Scientist: The target is a histidine kinase: MNTNKKNIDLSVICDDHWDVVFDHLRLGFWELSIATGILRSTRSFKENFGYPPDGVLNYESVLGLILPEDLDHVQDEIELTVTREKNSYDVLYRIRRPDGKIRWIKADGILSQQDGESLKLIGTTLDVTDLKPS

The starting antibody Fv, numbered sequentially along each chain, is: VH: QVQLVQSGAEVKKPGASVKVSCKGSGYTVKGYFIHWVRQAPGQRLEWIGEIRVYDGVTKYNQKFKGRVTLTVDISASTAYMELSSLRSEDTAVYYCARARSLARSNFDIWGQGTLVTVSS VL: DVVMTQSPLSLPVTPGEPASISCRSSQSLVTEDGETGVNWYLQKPGQSPQLLIYGVPYRASGVPDRFSGSGSGTDFTLKISRVEAEDVGVYYCMQGTYYPYTFGQGTKVEIK

Modelled complex:
């Protein structure tokens, strides 16, 4: 049985309240299965896209929110990461939320594959509209 | 200039095989599936199968299992469909189409089609 | 195999008027995450098919907003709010939820 350590030990920093900190920062987390296309996401991820935090927001729905002018670029960057032509997924794109407002999303991700598991792209999103410098 | 260009029309006798090529250009082919779809005269479109370009993994419509082989030559940016033991009912236009690996059923670019005629 | 059934099979239209095409699946296409893989393709005369609508309501790149898709479960609809002369051709629905992927019979749209 392997006992490999995978990660930085975040518990060294605080008492396991990371989900509260991340939700306060409005930092969304997501996981996309390469084999199935199934997107799993946190409450803050859904809110960044203007969805209810307990709602359903799948991969096709996310693509549907991205402005048409940005859509090909976003998908190309995902594919370059999946095929390992790039080491990480790092994009900035615009969405039109269900309420009609245009927002800027910063998305970051990496490939992850654990022994015996399918390949996934995992990462973060942040609505950076109010943070963008001119 | 994203395009898929297929090989030319073929006339075959029953029992023969046909191999249709599909060359992609204007995009990075590794991130895609290539699907094959046919259309017999007056019939609906029929999905034959798919191949994931970067690792060659295939899925076939069971109707064609044992008679169809999908392959890809990544260095030539070319996918191939070989259909064996041809019958007259295999007369159709054969299309290749691409789909992004994470939107595998969205055939966003199609080849021009290849007419395969099977007659005695 | 999932059977996709379109109606009507022939749809004569007058430019400027709306059009509607129905597609019904033989089994529910709702998945665990709530969406389906129902797509709509247009094959214009002498051309290869082109993707119009994916994932039920989403327009493909470059597709005008007069095209819209809707539906869930077993019943799906493509609407053209104002038909234009270049919209003629055969429209196909396709399910991409279950293997093998299957198409409807096609709906031939032509000018009256």
């Amino acid at each position: 049985m392997n006992t490999n350590k995978k990660n930085i030990d975040l518990s060294v920093i605080c008492d396991d309240h990371w989900d509260v900190v991340f939700d306060h920062l409005r930092l969304g987390f997501w996981e996309l299965s390469i084999a199935t296309g199934i997107l799993r996401s946190t409450r803050s991820f859904k809110e960044n896209f203007g969805y209810p935090p307990d709602g359903v927001l799948n991969y096709e729905s996310v693509l549907g929110l991205i402005l048409p002018e940005d859509l090909d670029h976003v998908q190309d960057e995902i594919e370059l990461t999946v095929t390992r032509e790039k080491n990480s997924y790092d994009v900035l794109y615009r969405i039109r939320r269900p309420d009609g407002k245009i927002r800027w999303i910063k998305a970051d991700g990496i490939l992850s594959q654990q022994d015996g598991e399918s390949l996934k792209l995992i990462g973060t999103t942040l609505d950076v509209t109010d943070l963008k410098p001119s | 200039q994203v395009q898929l260009v297929q090989s030319g029309a073929e006339v075959k006798k029953p029992g023969a095989s046909v191999k249709v090529s599909c060359k992609g250009s204007g995009y990075t082919v590794k991130g895609y599936f290539i699907h094959w779809v046919r259309q017999a005269p007056g019939q609906r479109l029929e999905w034959i199968g798919e191949i994931r370009v970067y690792d060659g993994v295939t899925k076939y419509n069971q109707k064609f299992k044992g008679r169809v082989t999908l392959t890809v030559d990544i260095s030539a940016s070319t996918a191939y469909m070989e259909l064996s033991s041809l019958r007259s009912e295999d007369t159709a236009v054969y299309y290749c189409a691409r789909a992004r690996s994470l939107a595998r059923s969205n055939f966003d670019i199609w080849g021009q089609g290849t007419l395969v005629t099977v007659s005695s | 195999d999932v059977v996709m059934t379109q109606s009507p099979l022939s749809l004569p239209v007058t430019p400027g008027e709306p059009a509607s095409i129905s597609c019904r699946s033989s089994q529910s296409l709702v998945t665990e995450d709530g969406e389906t893989g129902v797509n709509w393709y247009l094959q214009k005369p002498g051309q290869s098919p082109q993707l119009l609508i994916y994932g039920v309501p989403y327009r493909a790149s470059g597709v005008p907003d007069r095209f819209s898709g809707s539906g869930s479960g077993t019943d799906f609809t493509l609407k053209i709010s104002r038909v234009e002369a270049e919209d003629v051709g055969v429209y196909y629905c396709m399910q991409g939820t279950y293997y093998p992927y299957t198409f409807g019979q096609g709906t031939k749209v032509e000018i009256k």

All structures and outcomes here come from prediction, with no binding measured.

The first mutant combines VH T28N and VH G31L. The threonine only grazes target E85, and the glycine hardly reaches target E79 and T83. Any binding penalty?

Colleague: None; the prediction is a bonus, and this becomes the incumbent. VH N28 hydrogen-bonds to target E85, while VH L31 lies against target D76, E79 and L80. VH R100 gains a salt bridge to target E79 as VH S101 loses its hydrogen bond there. Leucine probably fills space that glycine leaves along the helix, though either change could be responsible.

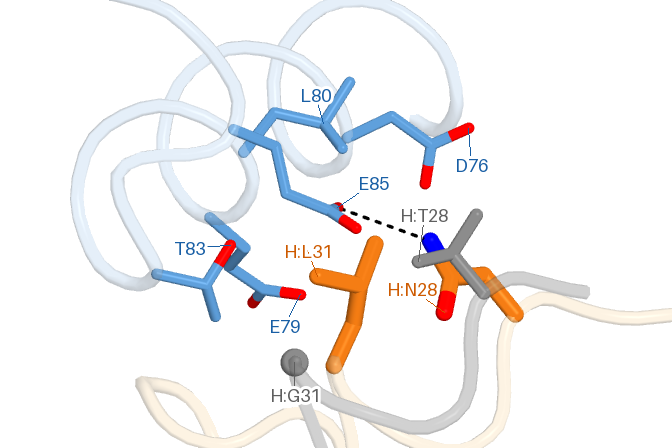
VH G31L and T28N, with old side chains in gray, new ones in orange, and target D76, E79, L80, T83 and E85 in blue. Only one of the repeated predictions is pictured each time, with dashes for its possible hydrogen bonds; the discussion ignores those that don't recur across predictions.

Scientist: VH A103 brushes target L63 and Q75, and the backbone of VL G55 hydrogen-bonds to target E60. Is binding gained or reduced with VH A103N and VL G55L?

Colleague: Neither; predicted binding is about unchanged, so the incumbent stays. The asparagine only skims target L63, and the leucine rests on target E60 without the hydrogen bond. It looks like an even trade.

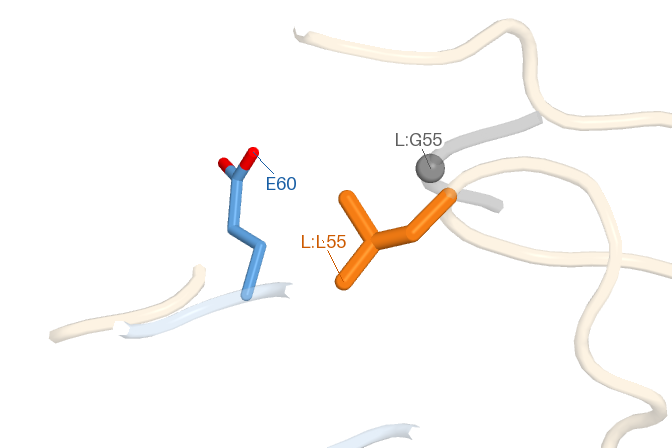
VL G55L beside target E60.

Scientist: Take that same alanine, along with VL G37, which has no steady target contact. Does VH A103Q with VL G37R raise, lower or preserve binding?

Colleague: It raises predicted binding, and both changes carry forward. VH Q103 hydrogen-bonds to target E60 and Q75 and packs against E60 and L63. VL R37 hydrogen-bonds to the backbone of target T36. Glutamine's extra methylene may let it reach partners that asparagine cannot, but the arginine could share the credit.

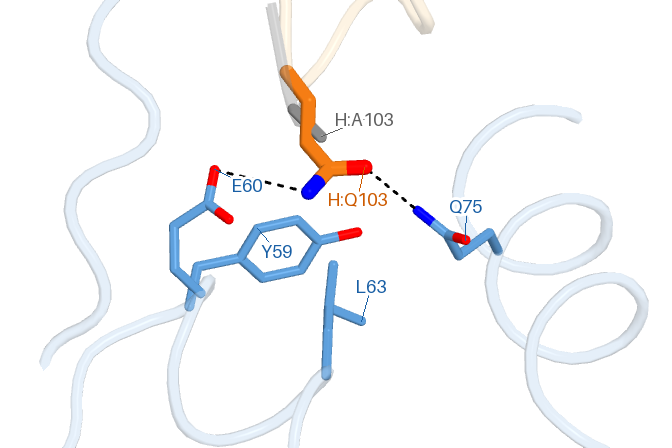
VH A103Q among target Y59, E60, L63 and Q75.

Scientist: VH Y54 rests on target T83, and VL Y58 on target E60. Tighter or looser after VH Y54T and VL Y58R?

Colleague: Neither, really, in the model, so the incumbent holds. Both replacements keep those contacts, and VL R58 adds a hydrogen bond to target S61. However, VL R37 loses its bond to target T36, and VL Y54 leaves target E60. Gains and losses may cancel.

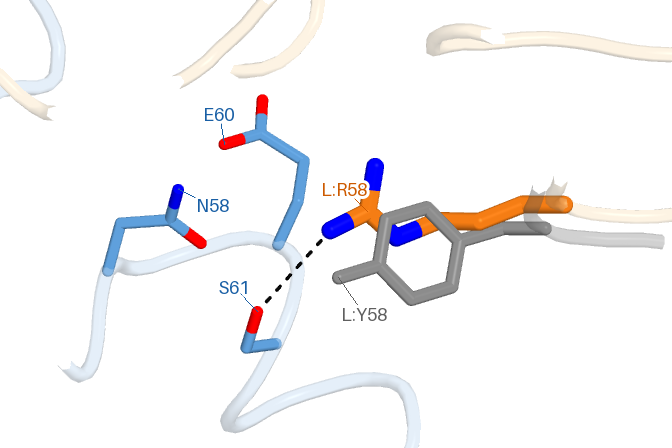
VL Y58R near target N58, E60 and S61.

Scientist: What is your verdict on VH F33L with VH S101I: a help, a hindrance or neither? The phenylalanine has no stable contact with the target, and the serine just grazes target E79.

Colleague: A large predicted help, making this the incumbent. VH I101 packs against target E79 and V82, and neighbouring VH L102 shifts from target I34 onto L32 and I78. Isoleucine plausibly seats the loop more snugly on this nonpolar patch. VH L33 makes no steady contact, though it could contribute indirectly.

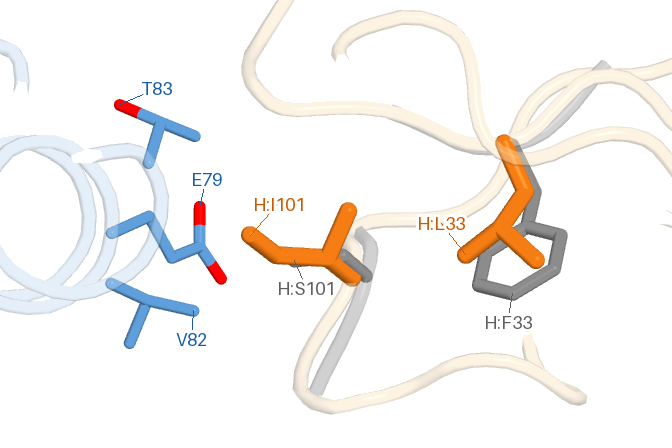
VH S101I and F33L, with target E79, V82 and T83.

Scientist: VH R100 forms salt bridges with target D72, D76 and E79, and VL R37 bonds to the backbone of target T36. Any penalty from VH R100Y plus VL R37K?

Colleague: Yes, a large predicted penalty. The model cannot place this mutant reliably, so its contacts are unknown. Tyrosine has no positive charge to offer the acidic helix, which is a likely cause, although the lysine may also cost something.

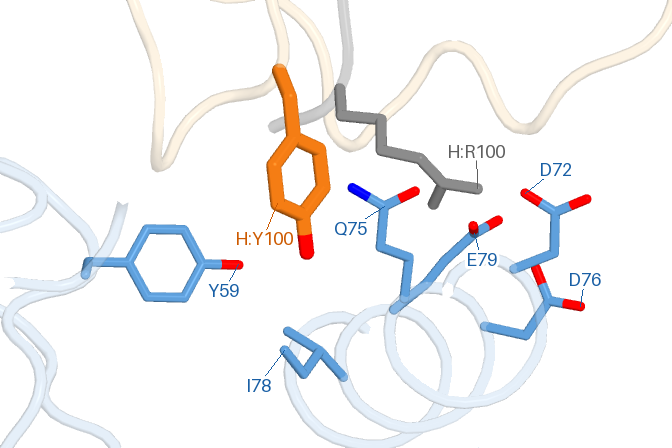
VH R100Y, with target residues including D72, Q75, D76 and E79.

Scientist: VH L102 nestles among target L32, Y59, I78 and E79. Is binding gained or reduced by VH L102F together with VH R100H, at the salt-bridging position?

Colleague: Greatly reduced, by prediction, with no dependable bound arrangement. Histidine is shorter than arginine and mostly uncharged at neutral pH, while phenylalanine may crowd the leucine's site. Either could be at fault.

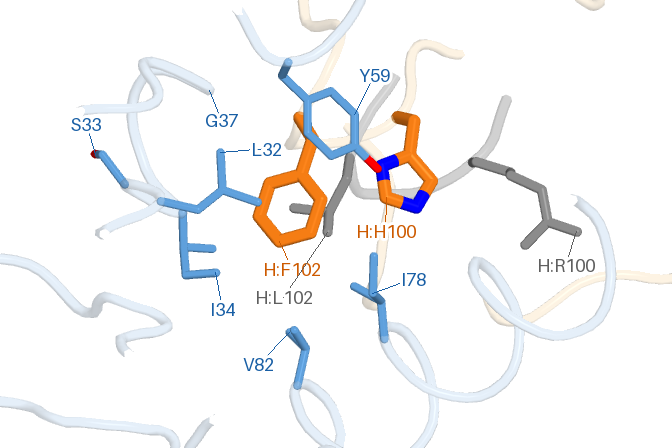
VH L102F and R100H, with target residues including L32, I34, Y59 and I78.

Scientist: VL E35 touches target N58 and E60, bonding to the latter's backbone despite their like charges. VH Y54 leans on target T83. Tell me whether VL E35R with VH Y54R raises, lowers or preserves binding.

Colleague: It lowers computed binding sharply. VL R35 makes a salt bridge with target E60 and bonds to the backbone of target T36, and VH R54 still meets target T83. But VH I101 loses target E79 and V82, and VH L102 loses target L32. The attractive charge pair may come at the expense of more valuable packing.

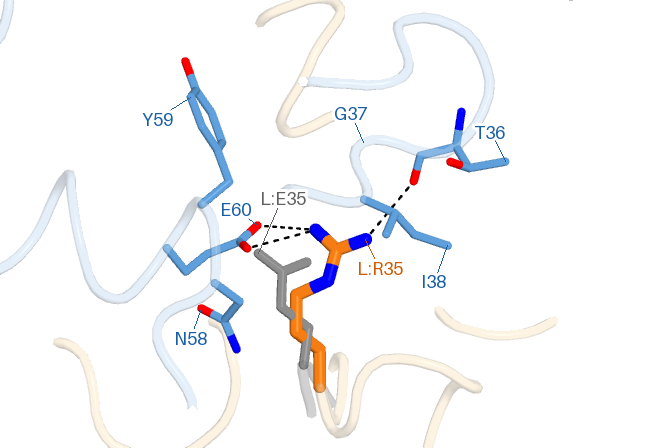
VL E35R, with target residues including T36, N58 and E60.

Scientist: VH Q103 hydrogen-bonds to target E60 and Q75, while VH R100 pairs with the acidic helix. Tighter or looser after VH Q103Y and VH R100H?

Colleague: Much looser, the model predicts, and its placement is too uncertain to read contacts from. Losing arginine's charge could be enough, so tyrosine's own effect remains unclear.

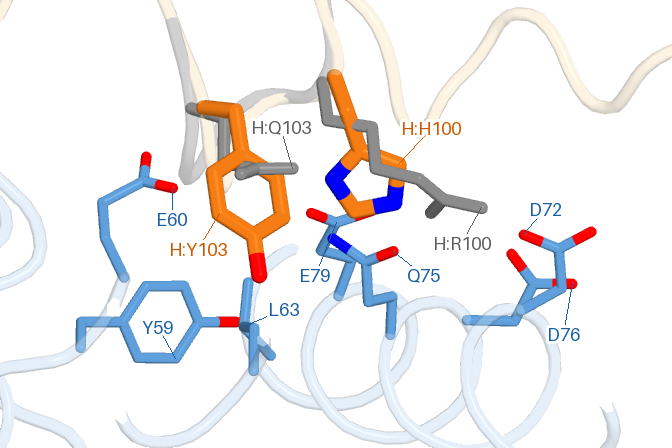
VH Q103Y and R100H laid onto the incumbent's pose, with target residues including E60, D72, Q75, D76 and E79.

Scientist: VH L31 covers target D76, E79 and L80, and VL E35 sits against target N58 and E60. Your verdict on VH L31H with VL E35T?

Colleague: Neither help nor hindrance in the prediction; the incumbent remains. VH H31 keeps target E79 and L80 and hydrogen-bonds to E85, while VL T35 scarcely reaches target N58. VH I101 and L102 shed some packing. The new bond and the removal of a charge near target E60 might offset that.

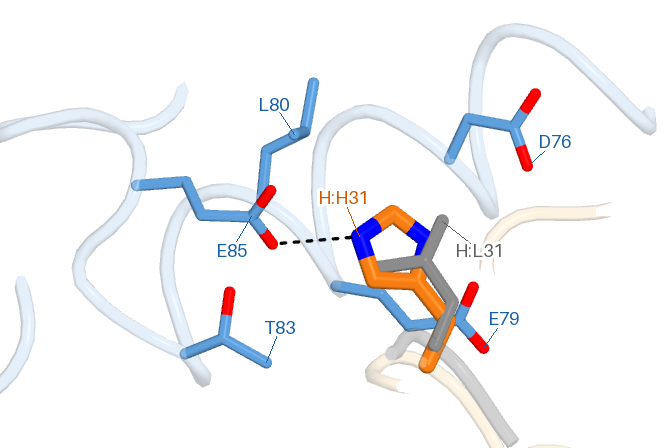
VH L31H alongside target D76, E79, L80, T83 and E85.

Scientist: Any penalty from VH L102W and VL Y58P? The leucine contacts target L32, Y59, I78 and E79, and the tyrosine contacts target E60.

Colleague: Yes, a heavy one is predicted. VH W102 spreads onto target I34, G37 and V82, but VH I101 loses target E79 and V82, and VL P58 has no steady contact. The bulky indole may displace its neighbour, or proline may distort its own loop. A broader footprint for one residue need not improve the whole interface.

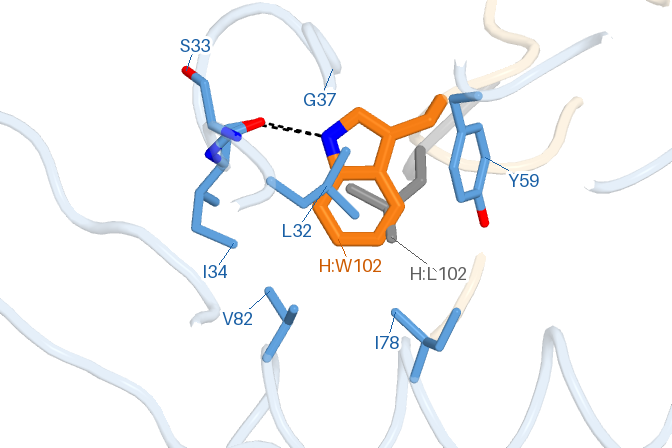
VH L102W, with target residues including L32, I34, Y59, I78 and V82.

Scientist: Is binding gained or reduced with VH R100N and VL E35D? The arginine bridges target D72, D76 and E79, and the glutamate meets target N58 and E60.

Colleague: Reduced, and by a lot in the model. VH N100 hydrogen-bonds to target E79, but the salt bridges are gone. VL D35 retains only target N58, and VH L31 slips off target D76. A short neutral amide seems a poor substitute for arginine, though the shortened acid may matter too.

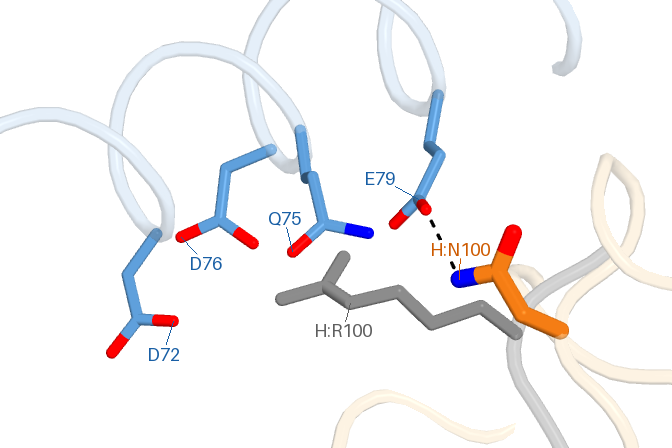
VH R100N facing target D72, Q75, D76 and E79.

Scientist: Back to the tyrosines on target T83 and E60. Do VH Y54F and VL Y58K raise, lower or preserve binding?

Colleague: They roughly preserve predicted binding, and the incumbent stays. VH F54 still rests on target T83 and VL K58 on target E60, although VL Y54 loses its contact there. Neither of the removed hydroxyls appears essential.

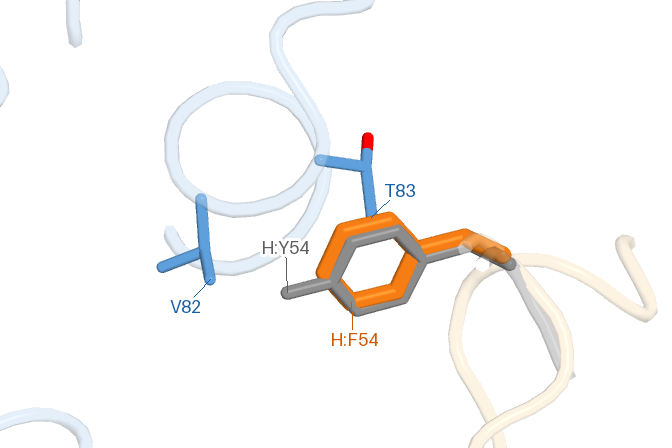
VH Y54F next to target V82 and T83.

Scientist: VH L31 lies over target D76, E79 and L80, on the helix where VH R100 makes its salt bridges. Tighter or looser after VH L31N and VH R100K?

Colleague: Far looser, as modelled. VH K100 keeps the bridge to target E79 and touches Q75, but loses D72 and D76. VH N31 hydrogen-bonds to target E79 and gives up D76 and L80, while packing by VH I101 and L102 thins. Charge alone may not replace arginine's broad guanidinium group, but the missing leucine clouds that inference.

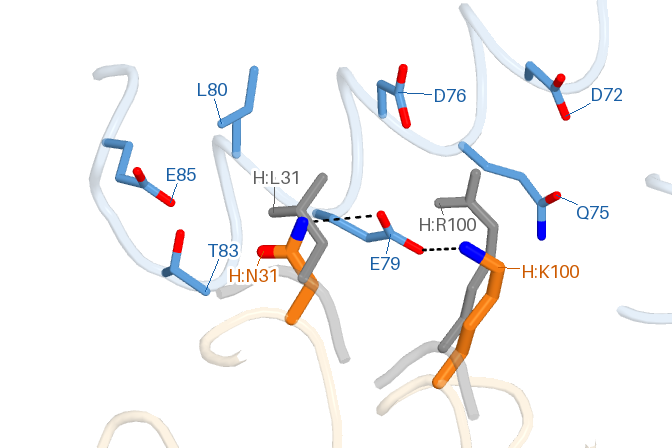
VH L31N and R100K, with target residues including D72, D76, E79 and L80.

Scientist: Consider that same helix-covering leucine and the tyrosine on target T83. Is VH L31R with VH Y54W a help, a hindrance or neither?

Colleague: A predicted hindrance. VH R31 lies against target E79 and L80 without forming a salt bridge, and VH W54 covers target V82 and T83. Meanwhile VH L102 loses target I78 and E79. The larger side chains may nudge CDR-H3 out of its seat.

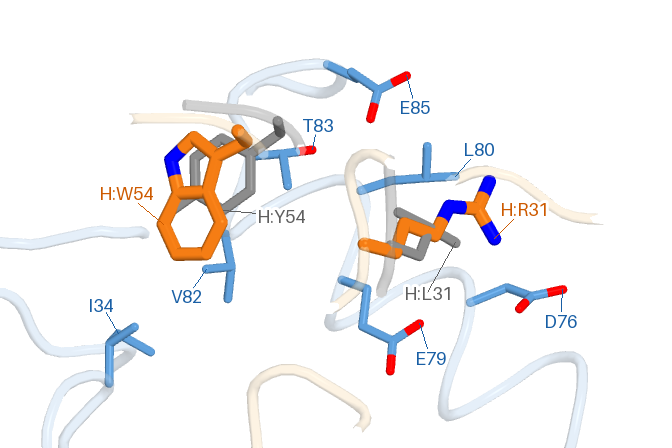
VH L31R and Y54W, with target residues including E79, L80, V82 and T83.

Scientist: VH I101 packs against target E79 and V82, and VL R37 bonds to the backbone of target T36. Any penalty from VH I101K with VL R37H?

Colleague: Yes, a steep computed penalty. VH K101 bonds to target E79 only through its own backbone, and VL H37 has no steady contact. VH R100 loses its bridge to target E79, though VH K30 gains one to target E85. Lost nonpolar packing and the lost VL hydrogen bond could both contribute.

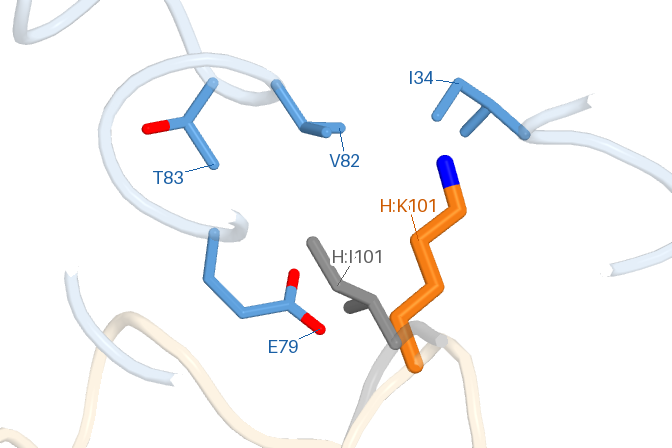
VH I101K near target I34, E79, V82 and T83.

Scientist: VH Y54 touches target T83, and the framework residue VL Y54 touches target E60. Is binding gained or reduced with VH Y54I and VL Y54E?

Colleague: Strongly reduced in the prediction. Neither replacement keeps a steady target contact. Other mutants lose the VL Y54 contact at little apparent cost, so repulsion between the new glutamate and target E60 is a plausible cause, as is losing target T83.

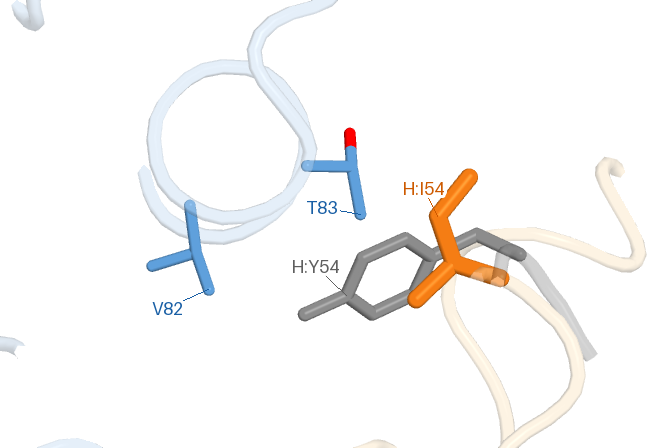
VH Y54I beside target V82 and T83.

Scientist: Which design comes out best overall?

Colleague: The incumbent carrying VH T28N, G31L, F33L, S101I and A103Q with VL G37R. It is predicted to bind far better than the start, with a confidently modelled interface: VH: QVQLVQSGAEVKKPGASVKVSCKGSGYNVKLYLIHWVRQAPGQRLEWIGEIRVYDGVTKYNQKFKGRVTLTVDISASTAYMELSSLRSEDTAVYYCARARILQRSNFDIWGQGTLVTVSS VL: DVVMTQSPLSLPVTPGEPASISCRSSQSLVTEDGETRVNWYLQKPGQSPQLLIYGVPYRASGVPDRFSGSGSGTDFTLKISRVEAEDVGVYYCMQGTYYPYTFGQGTKVEIK

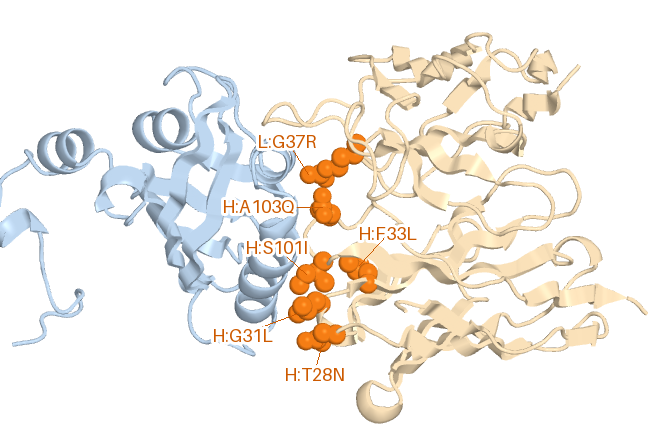
The whole final complex, with the target in pale blue, the binder in pale orange and side chains that differ from the start as orange spheres.

Scientist: So what does this target want from a binder?

Colleague: The predictions favor a CDR-H3 that combines charge with well-fitted packing. Keep arginine at VH 100 against target D72, D76 and E79; every mutant replacing it fares far worse, even with lysine. Medium-sized aliphatic residues suit the surface nearby: VH I101 on target E79 and V82, VH L102 among target L32, Y59 and I78, and, from CDR-H1, VH L31 along the helix. Glutamine at VH 103 spans target E60 and Q75.

On the VL side, the favored design has R37 bonding to the backbone of target T36, VL E32 pairing with target R40, and VL D33 bonding to target L39 and N58. VH 54 and VL 58 tolerate some substitutions.

The predictions argue against aromatics at VH 102, lysine at VH 101, an acid at VL 54, and adding arginines simply because the target has acids nearby. Since every mutant pairs two changes, each of these single-position preferences remains an inference.